# Mutating a minibinder against an Aspergillus AA1-like protein

The target is an AA1-like domain-containing protein from Aspergillus.

Target sequence: MHFTLLAIPFLALTASATSQFEREILKPRNWDLRLLTPRPSNCNPNVSNIDISVFHRSGLHGRNCSALDSSLYNTTTVGSISWKSPVTTYDLCVYEEGDCGGEPVEVVRGGWEVCYPFTGWKGWKVVVGGSEC

Its binding site combines a partly hydrophobic helix with strands and loops rich in basic side chains. The starting design is a minibinder of 77 residues.

Starting sequence: GIKIIRYDERFDDKDDYKESLKLRLEDFKKLAISKPIVDGNTTIFFLKDGATITVISFPRGEIDIIIVRKENEDDNQ

Co-folded model of the target and the binder:
Amino acid sequence: MHFTLLAIPFLALTASATSQFEREILKPRNWDLRLLTPRPSNCNPNVSNIDISVFHRSGLHGRNCSALDSSLYNTTTVGSISWKSPVTTYDLCVYEEGDCGGEPVEVVRGGWEVCYPFTGWKGWKVVVGGSEC
Amino acid sequence: GIKIIRYDERFDDKDDYKESLKLRLEDFKKLAISKPIVDGNTTIFFLKDGATITVISFPRGEIDIIIVRKENEDDNQ
Repeated sequence: MHFTLLAIPFLALTASATSQFEREILKPRNWDLRLLTPRPSNCNPNVSNIDISVFHRSGLHGRNCSALDSSLYNTTTVGSISWKSPVTTYDLCVYEEGDCGGEPVEVVRGGWEVCYPFTGWKGWKVVVGGSEC
Repeated sequence: GIKIIRYDERFDDKDDYKESLKLRLEDFKKLAISKPIVDGNTTIFFLKDGATITVISFPRGEIDIIIVRKENEDDNQ
């Protein structure tokens, strides 16, 4: 709607890291997953760690298997993910296939994570920290 | 100068959305030094040192949080 809704000074648009103050105030309640298209593929938070997400979900509880539906989301441009679960810890289980069959190819532990390489997984679920996928 | 931080959350679970919004408002109310301004989906909290937190809730499951404050020495580390 309003293009000037973000008539924020150019300094507010820099990719500077969030300060300790803001991290304490803005901690995600339980978990937050973002798939990001940062220019550097190596997940540099000082370059592109915010606001360029092709997929974004937040939640308070565990989540059963969900697919990255390629008809809805173009994940070929994704270089990294952000997984944050710093207060009530949840782990992200990721799978090669969208039905979460077989063993997870990776488990991303809860905590504060700005950027973690995206390896092309297609299925994901969220479990209580330390639980089996 | 001033520093403006925008943070958003996006829920596809309706109950998680409602609970997260409630908890965010409760948390920020504890930081406020005066009665918040509430206008529809927007709540503005006034904090010490002239800082503000604005919470905007969207029915589709998005919660936007905007912090405006004076820049300080910690911002340069």

The target helix presents Phe21, Ile25 and Leu26 beside the acidic Glu22. The strands and loops supply Arg29, Arg34, Arg57 and Arg63, along with accessible backbone at Ser58 and Leu60.

All structures and binding outcomes here are computational estimates, and none has been measured. Each step mutates the best design so far, called the reference, and is compared with it.

## Step 1: Arg10→Ile and Lys70→Leu

Binder Arg10, in strand 1, rests against target His56 and forms a backbone-to-backbone hydrogen bond with target Ser58. Binder Lys70, in strand 5, has no lasting contact with the target.

Introduced into the reference, the two mutations produce a large loss in predicted binding and are dropped. The variant cannot be placed reliably on the target. Isoleucine keeps the same backbone groups, but its branched side chain may crowd the pairing with Ser58. A cost from Leu70 is also possible.

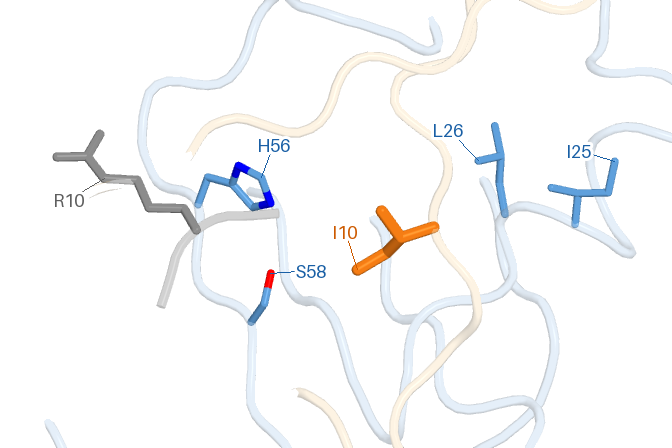
Binder Arg10→Ile near target Ile25, Leu26, His56 and Ser58, with the old side chain gray, the new one orange and target residues blue. Dashes in these pictures mark polar contacts in a single prediction; a bond that most other predictions lack is treated as absent in the text.

## Step 2: Ile4→Leu and Asp8→Ser

Both positions lie in binder strand 1. Ile4 makes no consistent target contact, while Asp8 holds target Arg34 through a salt bridge and a backbone hydrogen bond.

What this variant does to predicted binding is essentially nothing, so the reference stays. Ser8 loses the salt bridge but keeps the backbone bond. Binder Glu9 and Phe11 now meet target Asn30, and binder Arg24 loses its hydrogen bond to the backbone of target Lys27. Either the salt bridge matters little or the new packing offsets its loss.

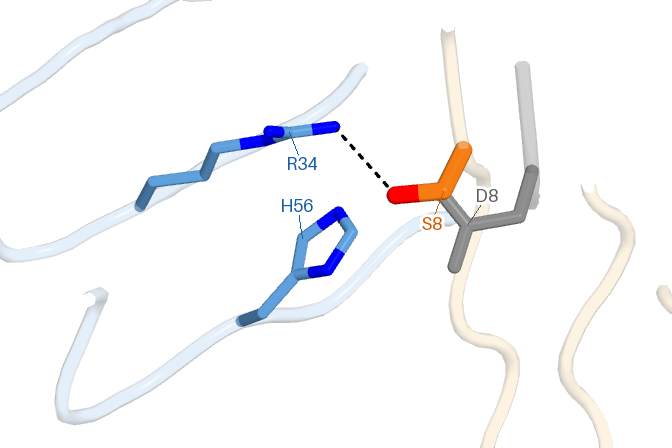
Binder Asp8→Ser with target Arg34 and His56.

## Step 3: Ile5→Val and Ile67→Pro

These binder isoleucines face the target helix: Ile5, in strand 1, lies against Glu22, and Ile67, in strand 5, against Leu26.

The predicted effect on binding is strongly unfavorable, and the pair is discarded. No dependable bound arrangement emerges. Proline lacks the amide hydrogen used in strand pairing and may disrupt the binder's sheet, while the shorter valine may loosen packing on the helix.

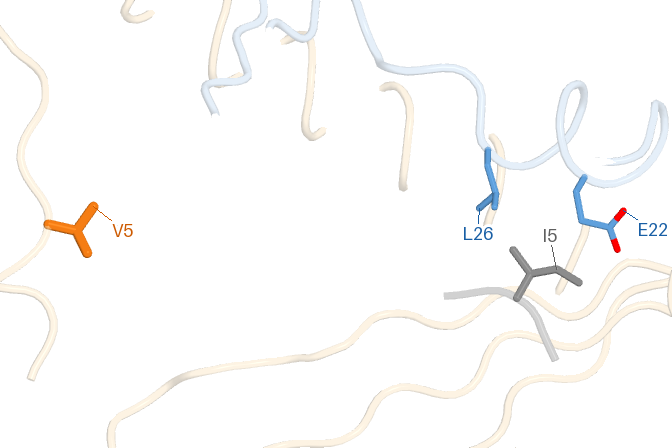
Binder Ile5→Val with target Glu22 and Leu26.

## Step 4: Ile4→Val and Ile5→Val

Each mutation trims one carbon from binder strand 1. Of the two original residues, only Ile5 engages the target, at Glu22.

Placed in the reference, the valines cause a steep drop in computed binding and are not kept. The binder's position becomes uncertain. Val5 is the likelier cause, since it alters a contact and also appears in step 3, but it is never tested alone.

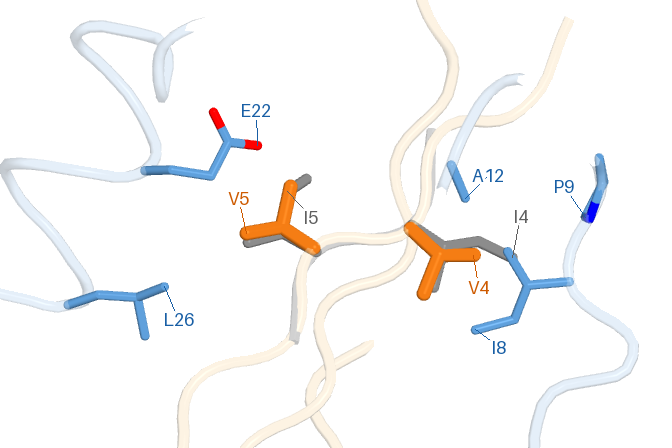
Binder Ile4→Val and Ile5→Val with target Ile8, Pro9, Ala12, Glu22 and Leu26.

## Step 5: Ile4→Trp and Asp75→Leu

Binder Ile4 has no regular partner on the target, and binder Asp75, in a loop near the C terminus, only grazes target Ser19.

Relative to the reference, the variant leaves predicted binding about the same, and it is not adopted. Neither new side chain settles on the target, and binder Arg24 loses a hydrogen bond to the backbone of target Ile25. Hydrophobic bulk probably offers little where it finds no surface to cover.

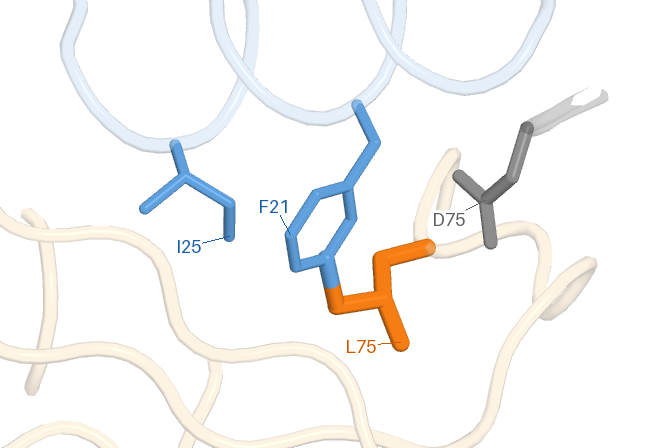
Binder Asp75→Leu with target Phe21 and Ile25.

## Step 6: Tyr7→Met and Asp12→Leu

Binder Tyr7, in strand 1, leans on target Leu26. Asp12, in the following binder loop, forms salt bridges with target Arg57 and Arg63.

For modelled binding, the pair is highly unfavorable, and the reference stands. No well-defined complex results. Leucine cannot balance the two arginines, which is a plausible cause, although losing the tyrosine's ring and hydroxyl may also contribute.

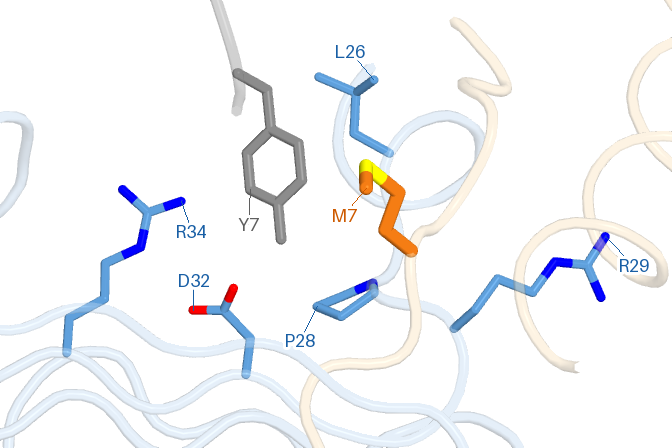
Binder Tyr7→Met with target Leu26, Pro28, Arg29, Asp32 and Arg34.

## Step 7: Ser20→Gln and Asp27→Glu

In binder helix 1, Ser20 sits against target Leu60 and Asp27 forms a salt bridge with target Arg29. Both mutations lengthen the side chain.

Together they produce a large loss in expected binding and are set aside. The new contacts cannot be read with confidence. Since position 27 keeps its charge, the difficulty may be geometric, with little room for longer side chains between this helix and the target's loops.

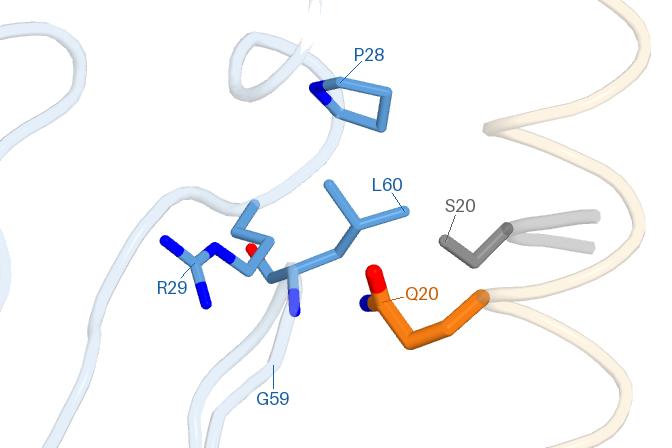
Binder Ser20→Gln with target Pro28, Arg29, Gly59 and Leu60.

## Step 8: Glu9→Asp and Ile53→Pro

Binder Glu9, in strand 1, brushes target Pro28, Arg29, His56 and Ser58. Binder Ile53, in strand 4, makes only slight contact with target Ile25.

What the variant does to predicted binding is reduce it sharply, so neither mutation is retained. The binder finds no reliable placement. Such light contacts do not explain the result, though a proline within a strand may damage the binder's own fold.

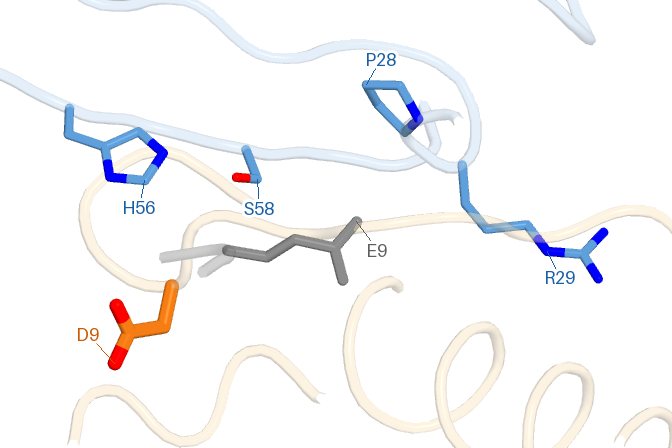
Binder Glu9→Asp with target Pro28, Arg29, His56 and Ser58.

## Step 9: Asp16→Asn and Ser20→Met

Both residues belong to binder helix 1 and touch target Leu60. Asp16 also hydrogen-bonds to that leucine's backbone and to target His61.

The computed effect on binding is very unfavorable, and the reference is unchanged. The bound geometry is unresolved. Asparagine removes the charge and replaces an acceptor with a donor, which could weaken those hydrogen bonds. Methionine, like glutamine in step 7, may be too large for position 20.

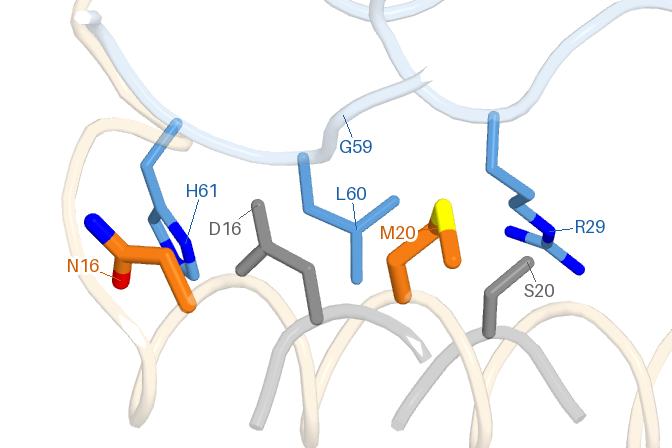
Binder Asp16→Asn and Ser20→Met with target Arg29, Gly59, Leu60 and His61.

## Step 10: Asp12→Ala and Ile67→Ala

Binder Asp12 pairs with target Arg57 and Arg63, and binder Ile67 covers target Leu26. Each side chain is cut back to a methyl group.

Introduced into the reference, the alanines bring a large predicted loss of binding and are dropped. No trustworthy complex is obtained. Alanine can supply neither the charge nor much of the packing, so two parts of the interface probably weaken at once.

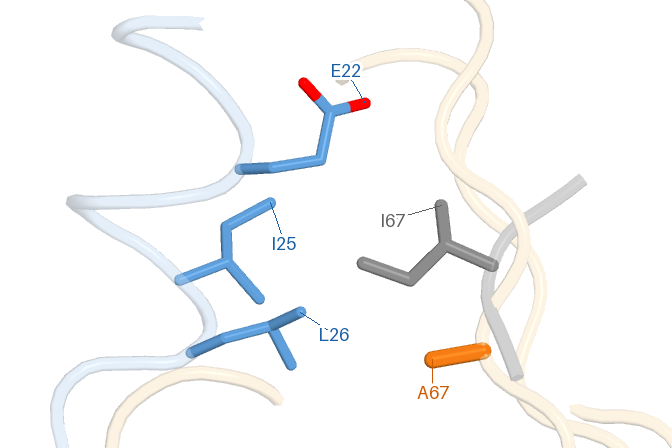
Binder Ile67→Ala with target Glu22, Ile25 and Leu26.

## Step 11: Phe11→Asp and Ile65→Phe

Binder Phe11, at the end of strand 1, lies over target Ser58 and Gly59. Binder Ile65, in strand 5, contacts target Leu26.

Compared with the reference, the variant greatly reduces modelled binding and is discarded. Its position on the target is unclear. Glycine leaves the backbone open to a flat aromatic ring, and aspartate is probably a poor substitute there. Phe65 may also crowd its neighbors.

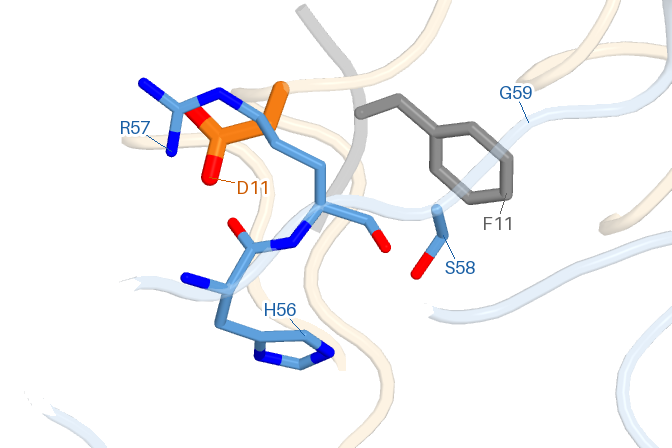
Binder Phe11→Asp with target His56, Arg57, Ser58 and Gly59.

## Step 12: Lys3→Tyr and Asp12→Met

Binder Lys3, early in strand 1, scarcely reaches target Ser19, whereas binder Asp12 bridges target Arg57 and Arg63.

The prediction for binding is strongly unfavorable, and the pair is not kept. No clear binding mode remains. Leucine, alanine and methionine at position 12 all accompany large losses. This suggests a need for negative charge, although each comes with a second mutation.

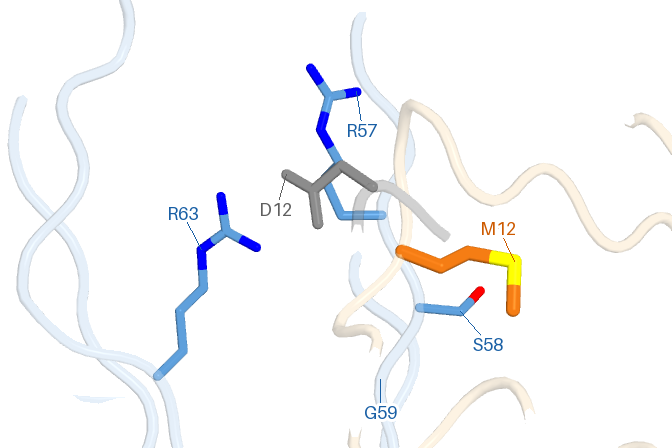
Binder Asp12→Met with target Arg57, Ser58, Gly59 and Arg63.

## Step 13: Tyr7→Glu and Glu9→Gln

In binder strand 1, Tyr7 contacts target Leu26, and Glu9 skims target Pro28, Arg29, His56 and Ser58. The mutations move a negative charge two positions along the strand.

Introduced into the reference, they produce a gain in predicted binding, and the variant becomes the new reference. The binder shifts, and its Ile65 leaves target Leu26. Glu7 still rests on Leu26 and adds a hydrogen bond to target Ser48, while Gln9 hydrogen-bonds to target Asn30. These bonds may outweigh repulsion between Glu7 and nearby target Asp32, but neither mutation can be credited alone.

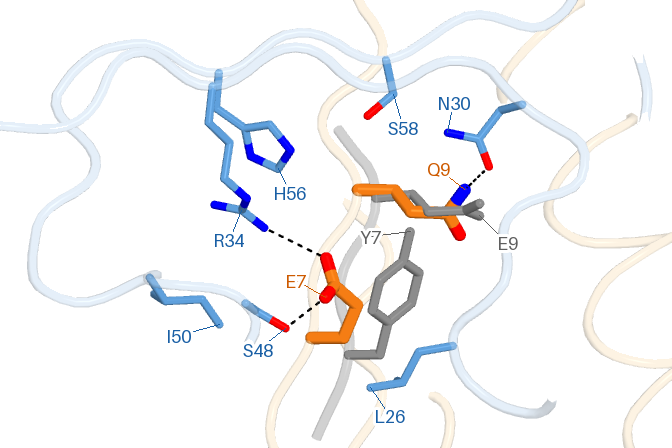
Binder Tyr7→Glu and Glu9→Gln with target residues including Leu26, Asn30, Arg34 and Ser48.

## Step 14: Leu23→Tyr and Asn72→Gln

Binder Leu23, in helix 1, lies against target Arg29. Binder Asn72, in the loop after strand 5, hydrogen-bonds to target Thr18.

What this variant does to computed binding is weaken it greatly, so the step 13 design remains the reference. No convincing bound structure emerges. Tyrosine may be too bulky beside Arg29, though an effect of the longer side chain at position 72 cannot be excluded.

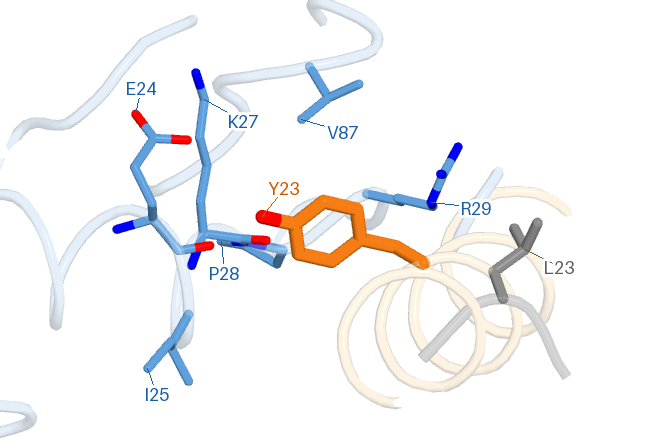
Binder Leu23→Tyr with target residues including Ile25, Lys27, Pro28 and Arg29.

## Step 15: Glu7→Val and Phe11→Asn

Binder Glu7 touches target Leu26, hydrogen-bonds to target Ser48 and lies near target Asp32. Binder Phe11 covers target Asn30, Ser58 and Gly59.

For predicted binding, the combination is highly unfavorable, and it is dropped. The complex is too uncertain to assign contacts. Valine cannot make the side-chain bond to Ser48, and asparagine, like aspartate in step 11, removes the ring at position 11. Either change could be responsible.

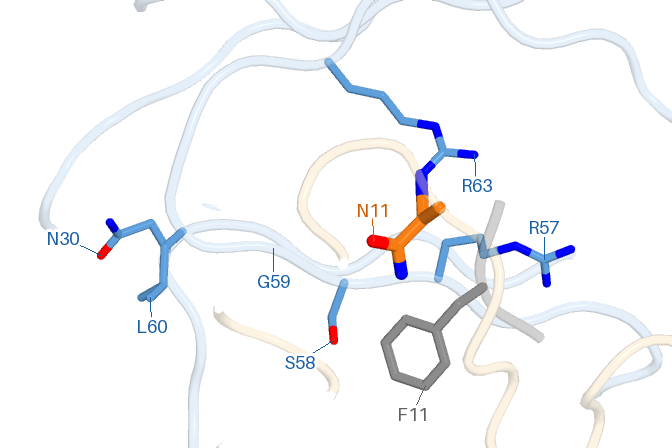
Binder Phe11→Asn with target residues including Asn30, Ser58 and Gly59.

## Step 16: Asp49→Glu and Asn72→Ser

Both positions are in binder loops. Asp49 has no persistent target contact, and Asn72 hydrogen-bonds to target Thr18.

Added to the reference, the mutations improve predicted binding, and both are carried forward. Glu49 still has no regular partner, and Ser72 only grazes Thr18, so local contacts do not explain the gain. The binder shifts again: its Glu7 gains a salt bridge with target Lys84, its Lys3 loses one with target Glu22, and its Arg24 approaches the like-charged target Arg29. The benefit may come indirectly from this repositioning.

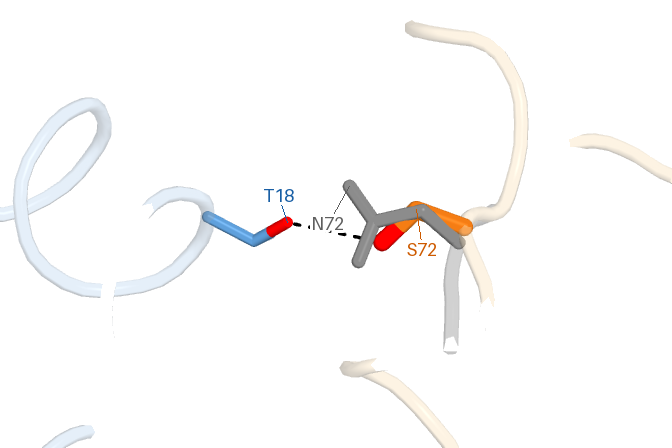
Binder Asn72→Ser with target Thr18.

## The final design

The best design comes from step 16 and carries Tyr7→Glu, Glu9→Gln, Asp49→Glu and Asn72→Ser. Its predicted binding is far better than that of the starting design, and its interface is modelled with confidence.

Final sequence: GIKIIREDQRFDDKDDYKESLKLRLEDFKKLAISKPIVDGNTTIFFLKEGATITVISFPRGEIDIIIVRKESEDDNQ

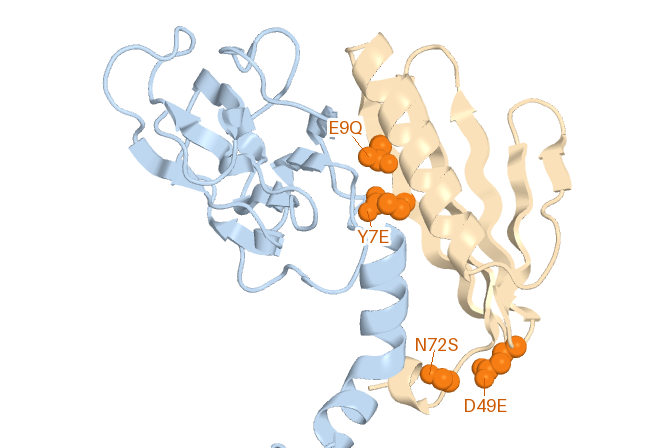
The whole final complex, with the target pale blue, the binder pale orange and side chains that differ from the start as orange spheres.

## What this target wants from a binder

The predictions favor acidic side chains facing the target's basic residues. Binder Asp12 pairs with target Arg57 and Arg63, binder Glu7 with target Arg34 and Lys84, and binder Asp27 with target Arg29. Binder positions 8 and 10 add backbone hydrogen bonds to target Arg34 and Ser58, respectively, and position 8 appears to tolerate serine.

They also favor closely fitted packing. On the target helix, binder Ile5 meets Glu22, binder Leu47 meets Phe21, and binder Phe28, Leu31, Ile53 and Ile67 cover the Ile25 and Leu26 patch. Binder Arg69 supplies a positive partner for target Glu22. Along target Ser58 to His61, the preferred binder has an aromatic ring at position 11 and a hydrogen-bonding aspartate at 16. Beside target Arg29, it has a small residue at 20 and leucine at 23.

Because every step pairs two mutations, the preferences of single positions remain inferences. The predictions argue against proline in the binder's strands, an uncharged position 12, small polar residues at 11, shorter side chains at 5 or 67, and added bulk at 20 or 23. Larger hydrophobic residues at binder positions 4 and 75 bring no predicted benefit.